# Tuning a nanobody against a MoaD family protein

The target is a MoaD family protein from Methanomicrobiales.

Target sequence: MMITIRAFARFREILGSETTGEVPEGTTLAALIEEIARKNPKMKASLYDDDGTMRRYIILMQNKKRVNHSEVESIILNDGDEIALYPPVAGG

Starting nanobody, numbered sequentially along its chain: DVQLVESGGGLVQAGGSLRLSCAASGFTSDRYVEYWGRQAPGKGREWVSGISQRSGGIAYASSVKGRFTISRDNAKNTLYLQMNNLKPEDTALYYCARADLDPGRPPINYWGQGTQVTVSS

All structures here, and all verdicts on whether a swap helps, harms or preserves binding, are computed rather than measured.

## Round 1: p.Gly57Leu, p.Ala59Lys, p.Ala99His

These swaps are predicted to weaken binding greatly, so the starting nanobody remains the working design. In its CDR2 loop, Gly57 makes a backbone hydrogen bond to target Ser74, and Ala59 rests against target Glu71, Ser74 and Ile75. In CDR3, Ala99 grazes target Gly26. The variant cannot be placed reliably, perhaps because larger side chains crowd these close approaches.

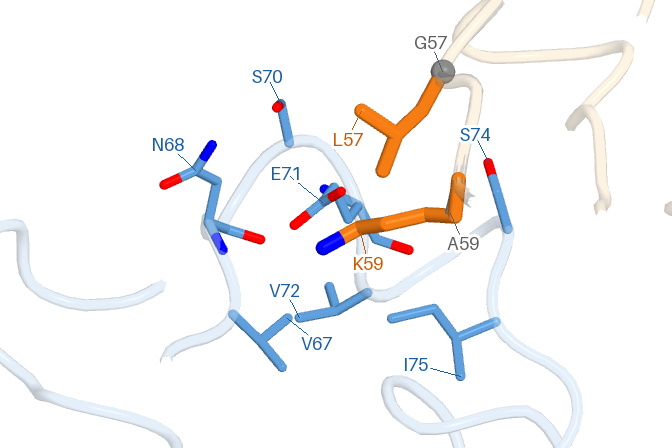
p.Ala59Lys and p.Gly57Leu overlaid on the earlier pose, with old side chains gray, new ones orange and target residues, including Glu71, Ser74 and Ile75, blue. Only one of the repeated predictions is pictured each time, with dashes for its possible hydrogen bonds; the text follows the consensus of the predictions, so the two can differ.

## Round 2: p.Ser52Phe, p.Arg54Glu, p.Ser55Asp

The variant underperforms badly in silico and is dropped. All three original CDR2 residues meet target Glu73: Ser52 lies against it, Arg54 brushes it and Ser55 hydrogen-bonds to it. No dependable pose emerges, but new carboxylates beside a glutamate would plausibly be repelled, and phenylalanine may not fit.

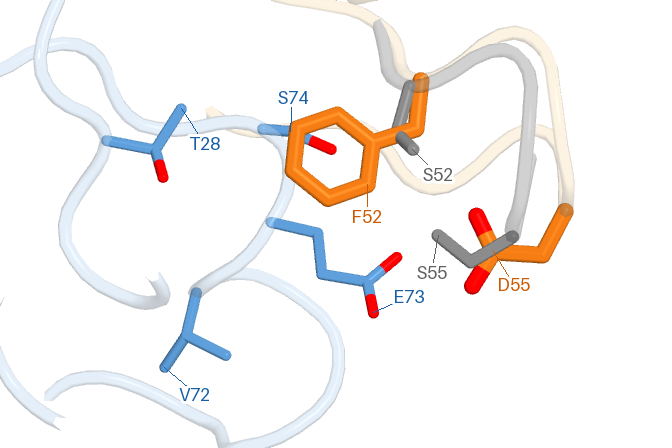
p.Ser52Phe and p.Ser55Asp overlaid on the earlier pose, beside target Glu73 and Ser74.

## Round 3: p.Pro103Arg, p.Asn109Ile

The modelled interface improves, and both swaps enter the working design. In CDR3, Asn109 hydrogen-bonds to the backbone of target Glu25, whereas Ile109 nestles against target Glu25 and Gly26. Even an acidic loop offers backbone and methylene groups for a nonpolar side chain to cover. Binder position 103 has no lasting contact either way, so isoleucine is the more visible explanation, though the swaps are not separated.

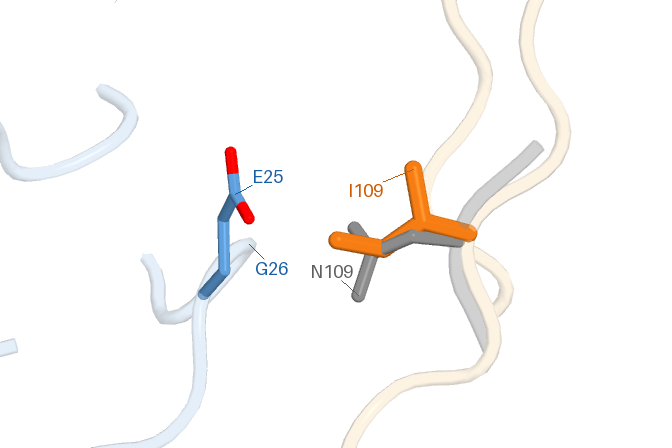
p.Asn109Ile beside target Glu25 and Gly26.

## Round 4: p.Arg54His, p.Ile58Gln, p.Ala59Asn

Predicted binding weakens sharply, and the working design stands. Its Arg54 now forms a salt bridge with target Glu73, while Ile58 skims target Glu71 and Ser74. The variant has no trustworthy pose. Histidine, mostly uncharged, would probably lose the bridge, and asparagine may overfill the space around binder Ala59.

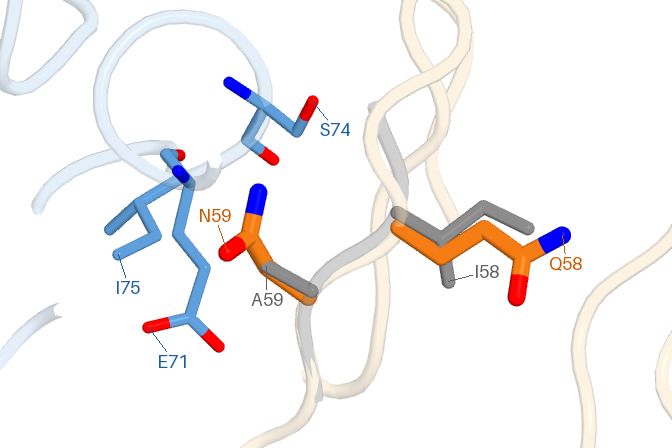
p.Ala59Asn and p.Ile58Gln overlaid on the earlier pose, near target Glu71, Ser74 and Ile75.

## Round 5: p.Tyr35Asp, p.Ala99Gly, p.Leu101His

The modelled interface deteriorates severely, so nothing is kept. Tyr35 in CDR1 leans on target Ile76, which binder Ala99 also grazes; binder Leu101 makes no regular contact. Replacing an aromatic ring with a short, charged group beside isoleucine probably sacrifices hydrophobic packing, although no reliable pose is available to confirm this.

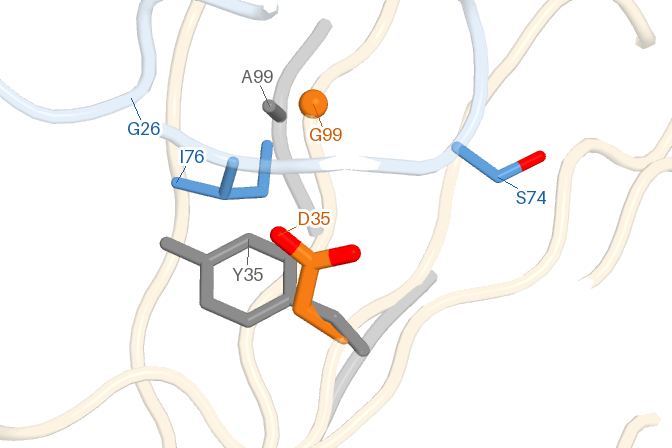
p.Tyr35Asp and p.Ala99Gly overlaid on the earlier pose, near target Gly26 and Ile76.

## Round 6: p.Gly57Gln, p.Leu101Asn, p.Ile109Leu

This combination underperforms in silico and is set aside. Binder Gln57 reaches target Ser70 and Glu73, hydrogen-bonding to the latter's backbone, and binder Asn101 bonds to the backbone of target Gly26. However, binder Leu109 keeps only target Glu25, and target Ser74 loses its backbone bonds with binder Gly57 and Ser52 while gaining one with Ala59. The new contacts apparently do not repay those displaced.

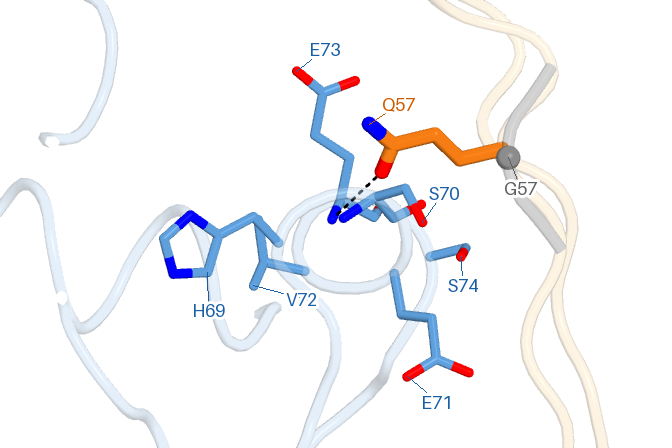
p.Gly57Gln near target Ser70, Glu73 and Ser74.

## Round 7: p.Ser55Arg, p.Pro106Ile

The pair is predicted to weaken binding and is not adopted. Arginine might seem a natural partner for target Glu73, yet binder Arg55 finds no stable contact, and the hydrogen bonds from binder Ser55 and Ser52 to that glutamate disappear. In CDR3, Ile106 touches target Pro24 as proline does, which points tentatively to CDR2 as the problem.

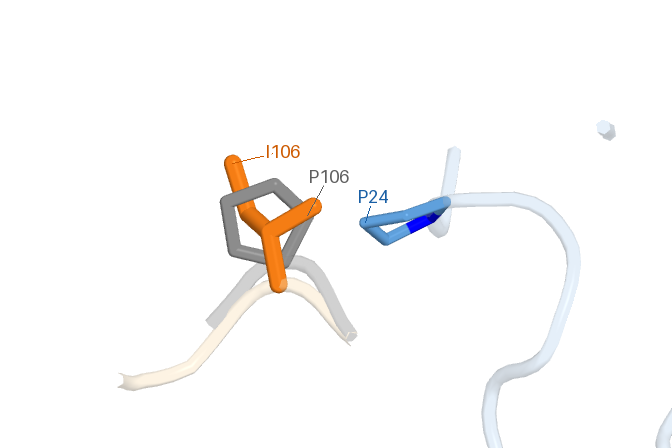
p.Pro106Ile beside target Pro24.

## Round 8: p.Ile58Ala, p.Arg105Tyr, p.Ile109Leu

In silico, this variant underperforms by a wide margin and is discarded. Binder Tyr105 reaches target Pro24 and Glu35, where arginine has no settled contact. Binder Leu109 retains isoleucine's partners, and Ala58 only skims target Glu71. But the nanobody shifts, separating its Val33, Ser55 and Pro107 from target Ile76, Glu73 and Pro24, respectively. Those losses may outweigh the new aromatic contact.

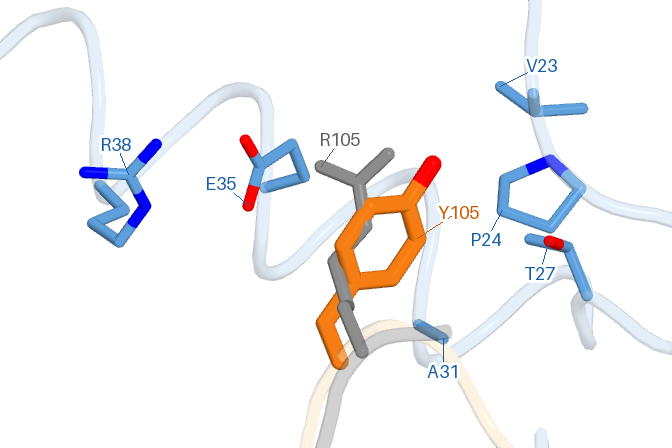
p.Arg105Tyr near target Pro24 and Glu35.

## Round 9: p.Ala99Glu, p.Arg105Phe, p.Pro107His

Binding is predicted to weaken markedly, leaving the working design unchanged. Its Pro107 sits against target Pro24 and Gly26, and its Ala99 lies close to target Gly26 and Ile76. The variant's placement is uncertain; losing the compact proline ring or putting charge beside a nonpolar residue could each contribute.

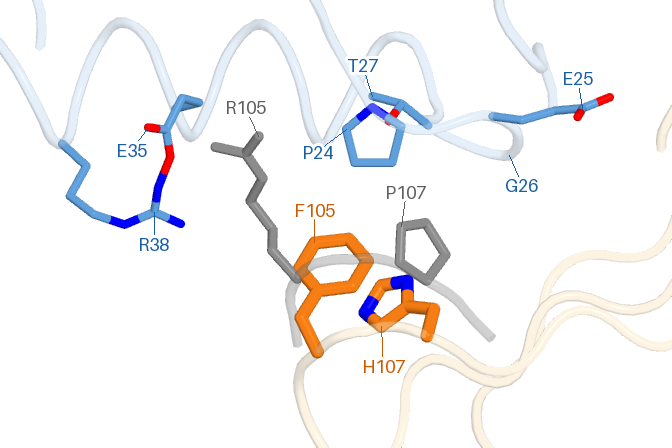
p.Arg105Phe and p.Pro107His overlaid on the earlier pose, near target Pro24, Gly26 and Glu35.

## Round 10: p.Ala59Leu, p.Leu101Phe, p.Arg105Gly

The modelled interface deteriorates greatly, and the swaps are rejected. Of the binder residues replaced, only Ala59 consistently touches the target, at Glu71, Ser74 and Ile75. As with lysine and asparagine here, no convincing pose results. This suggests room for little beyond a methyl group, although other swaps accompany each enlargement.

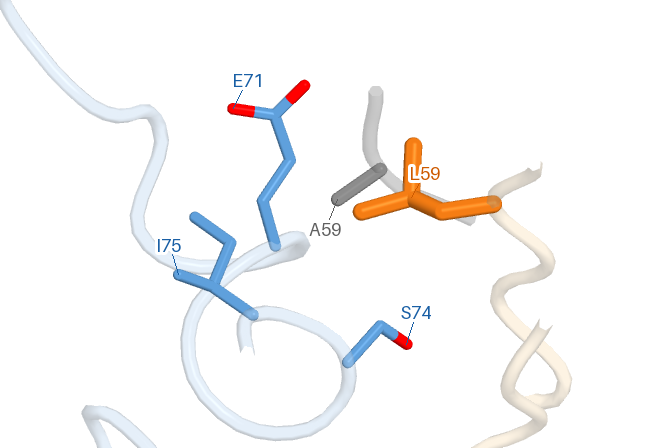
p.Ala59Leu near target Glu71, Ser74 and Ile75.

## Round 11: p.Gly50Tyr, p.Arg54Glu

This pair strongly underperforms in silico and goes no further. Binder Gly50 just reaches target Ser74, so tyrosine may clash there. Reversing the charge of binder Arg54 would also turn its attraction to target Glu73 into repulsion. Without a reliable pose, both remain inferences.

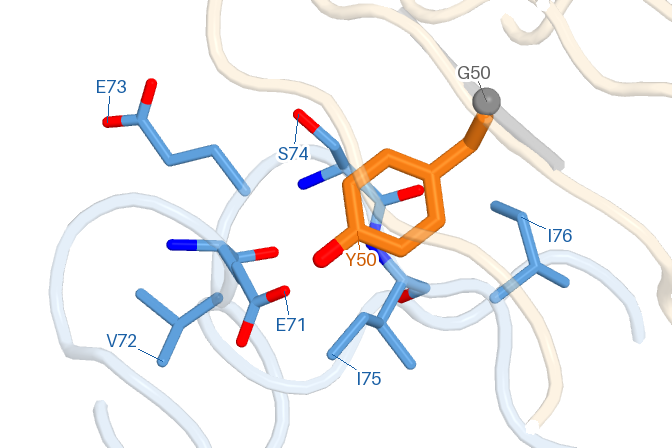
p.Gly50Tyr overlaid on the earlier pose, near target Ser74, Ile75 and Ile76.

## Round 12: p.Gly50Ser, p.Leu101Ser

The serines are predicted to weaken binding, and neither is kept. Binder Ser50 gains a hydrogen bond to the backbone of target Ser74, and binder Ser101 brushes target Gly26 and Thr28. Meanwhile, binder Ser52 loses its bonds to target Glu73 and Ser74. Even a small addition seems able to disturb a well-placed neighbour.

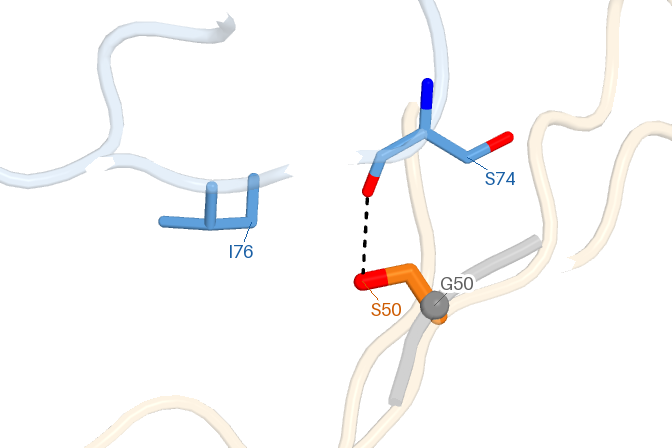
p.Gly50Ser beside target Ser74 and Ile76.

## Round 13: p.Ser29Asp, p.Leu101Pro, p.Ile108Lys

This variant outperforms in silico and becomes the working design. None of these CDR1 and CDR3 positions holds a persistent target contact before or after, so contacts do not explain the gain. Altered loop shape or charge is a possibility.

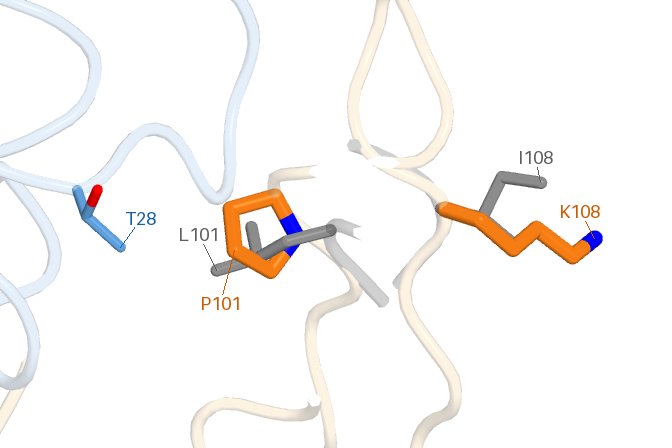
p.Leu101Pro and p.Ile108Lys, with target Thr28.

## Round 14: p.Val33Lys, p.Pro107Met, p.Ile109Arg

Predicted binding weakens steeply, and the variant is abandoned. Val33 in CDR1 rests on target Ser74 and Ile76, while binder Pro107 and Ile109 cover the target loop from Pro24 to Gly26. Long, flexible replacements may suit these close contacts poorly. No clear pose emerges, even though arginine could in principle pair with target Glu25.

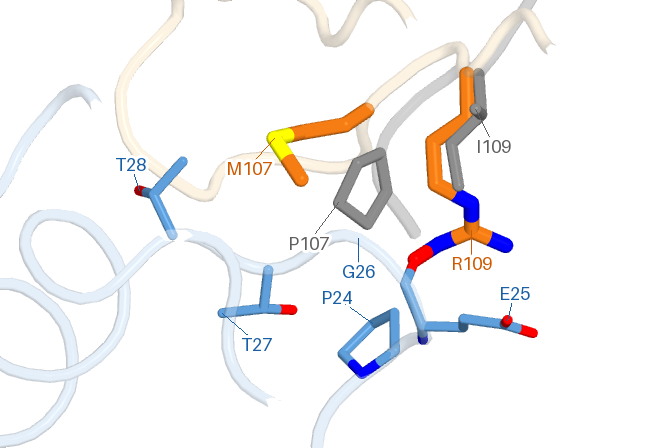
p.Pro107Met and p.Ile109Arg near target Pro24, Glu25 and Gly26.

## Round 15: p.Gly57Ser, p.Arg105His

Here the modelled interface deteriorates drastically, so the working design stays. The nanobody adopts a different pose: in place of glycine's backbone bond to target Ser74, its Ser57 touches target Ile75 and bonds to the backbone of target Ile76. Binder position 105 remains unengaged. Glycine may permit a CDR2 shape that other residues disfavor.

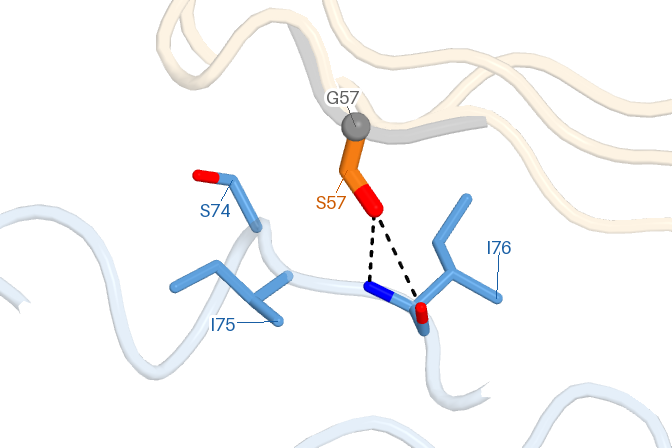
p.Gly57Ser near target Ser74, Ile75 and Ile76, with the old binder overlaid on the new pose.

## Round 16: p.Ser55Thr, p.Ile109Gln

These swaps underperform heavily in silico and are left behind. Binder Thr55 merely grazes target Glu73, losing serine's hydrogen bond despite retaining a hydroxyl. Binder Gln109 trades packing against target Glu25 for a bond to its backbone and still touches target Gly26, but binder Pro107 loses that glycine. Either loop could account for the decline.

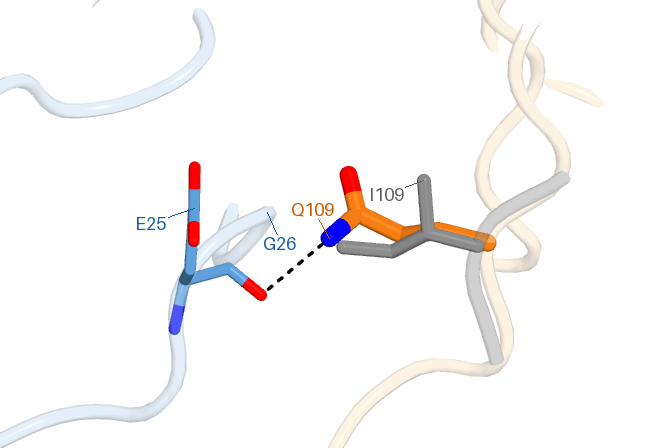
p.Ile109Gln beside target Glu25 and Gly26.

## Round 17: p.Asp29Phe, p.Arg103Pro, p.Ile109Asn

The set is predicted to weaken binding substantially and is not retained. It undoes round 3, removing binder Ile109 from target Glu25 and Gly26, and yields no dependable pose. Binder Asp29 and Arg103 lack regular target contacts, but indirect contributions from them cannot be excluded.

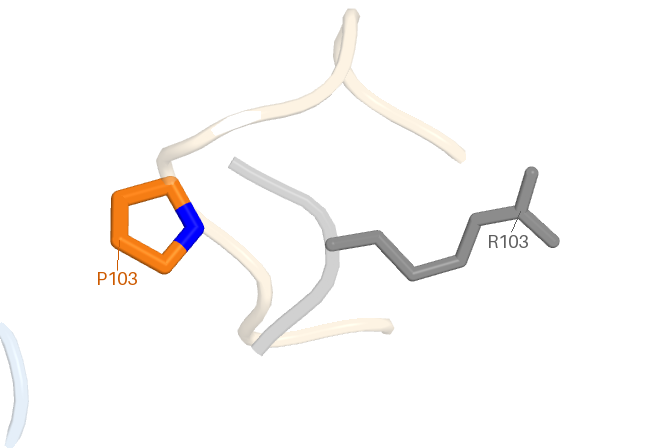
p.Arg103Pro overlaid on the earlier pose, with no target residue near enough to draw.

## Round 18: p.Asp30Gly, p.Ala99Val, p.Pro106Arg

The modelled interface improves, and all three swaps join the working design. Binder Val99 settles against target Gly26, which alanine only grazes. Binder Arg106 has less contact with target Pro24 than proline does, and position 30 in CDR1 stays unengaged. Valine plausibly fills a small gap, though its contribution is not isolated.

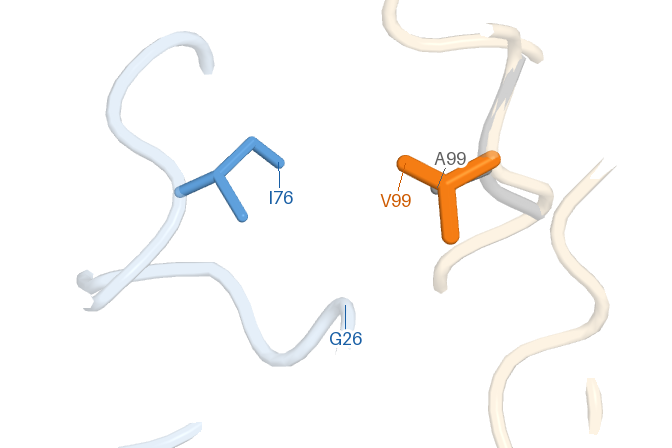
p.Ala99Val near target Gly26 and Ile76.

## The resulting design

The round 18 design is the best overall and far outperforms the start in silico. It carries p.Ser29Asp, p.Asp30Gly, p.Ala99Val, p.Leu101Pro, p.Pro103Arg, p.Pro106Arg, p.Ile108Lys and p.Asn109Ile, and its interface is predicted with confidence.

Final sequence: DVQLVESGGGLVQAGGSLRLSCAASGFTDGRYVEYWGRQAPGKGREWVSGISQRSGGIAYASSVKGRFTISRDNAKNTLYLQMNNLKPEDTALYYCARVDPDRGRRPKIYWGQGTQVTVSS

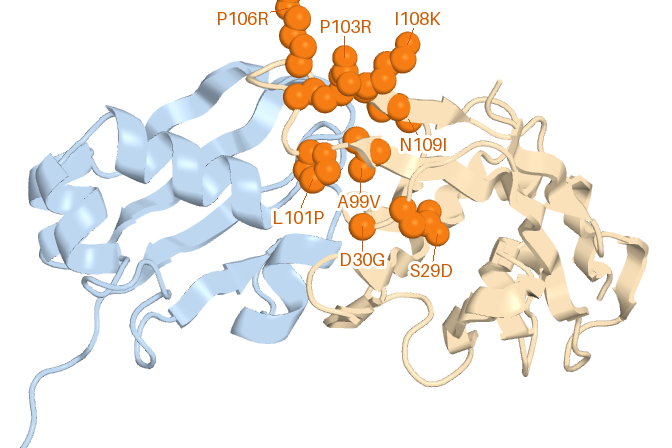
The whole final complex, with the target pale blue, the binder pale orange and side chains that differ from the start as orange spheres.

## What this target wants from a binder

Around target Glu71, Glu73 and Ser74, the predictions favor the original CDR2: small residues at 50, 57 and 59, hydrogen-bonding serines at 52 and 55, and Arg54 for the salt bridge.

Along target Pro24 to Gly26, they favor compact nonpolar CDR3 residues: Val99, Pro107 and Ile109. Nearby, binder Val33 meets target Ser74, while the binder's aromatic Tyr35 and Trp47 cover target Ile76.

The framework, never varied here, supplies further modelled contacts. Its Arg45 and Lys65 form salt bridges with target Glu25 and Glu71, respectively. Its Trp111 also rests on target Glu25, and its Trp47 makes a backbone hydrogen bond to target Asn78.

Because every round combines swaps, these preferences are inferred. The predictions argue against bulk in CDR2, acids facing target Glu73, charges replacing the binder's nonpolar residues at 33, 35, 99 or 109, and new hydrogen bonds that displace established contacts.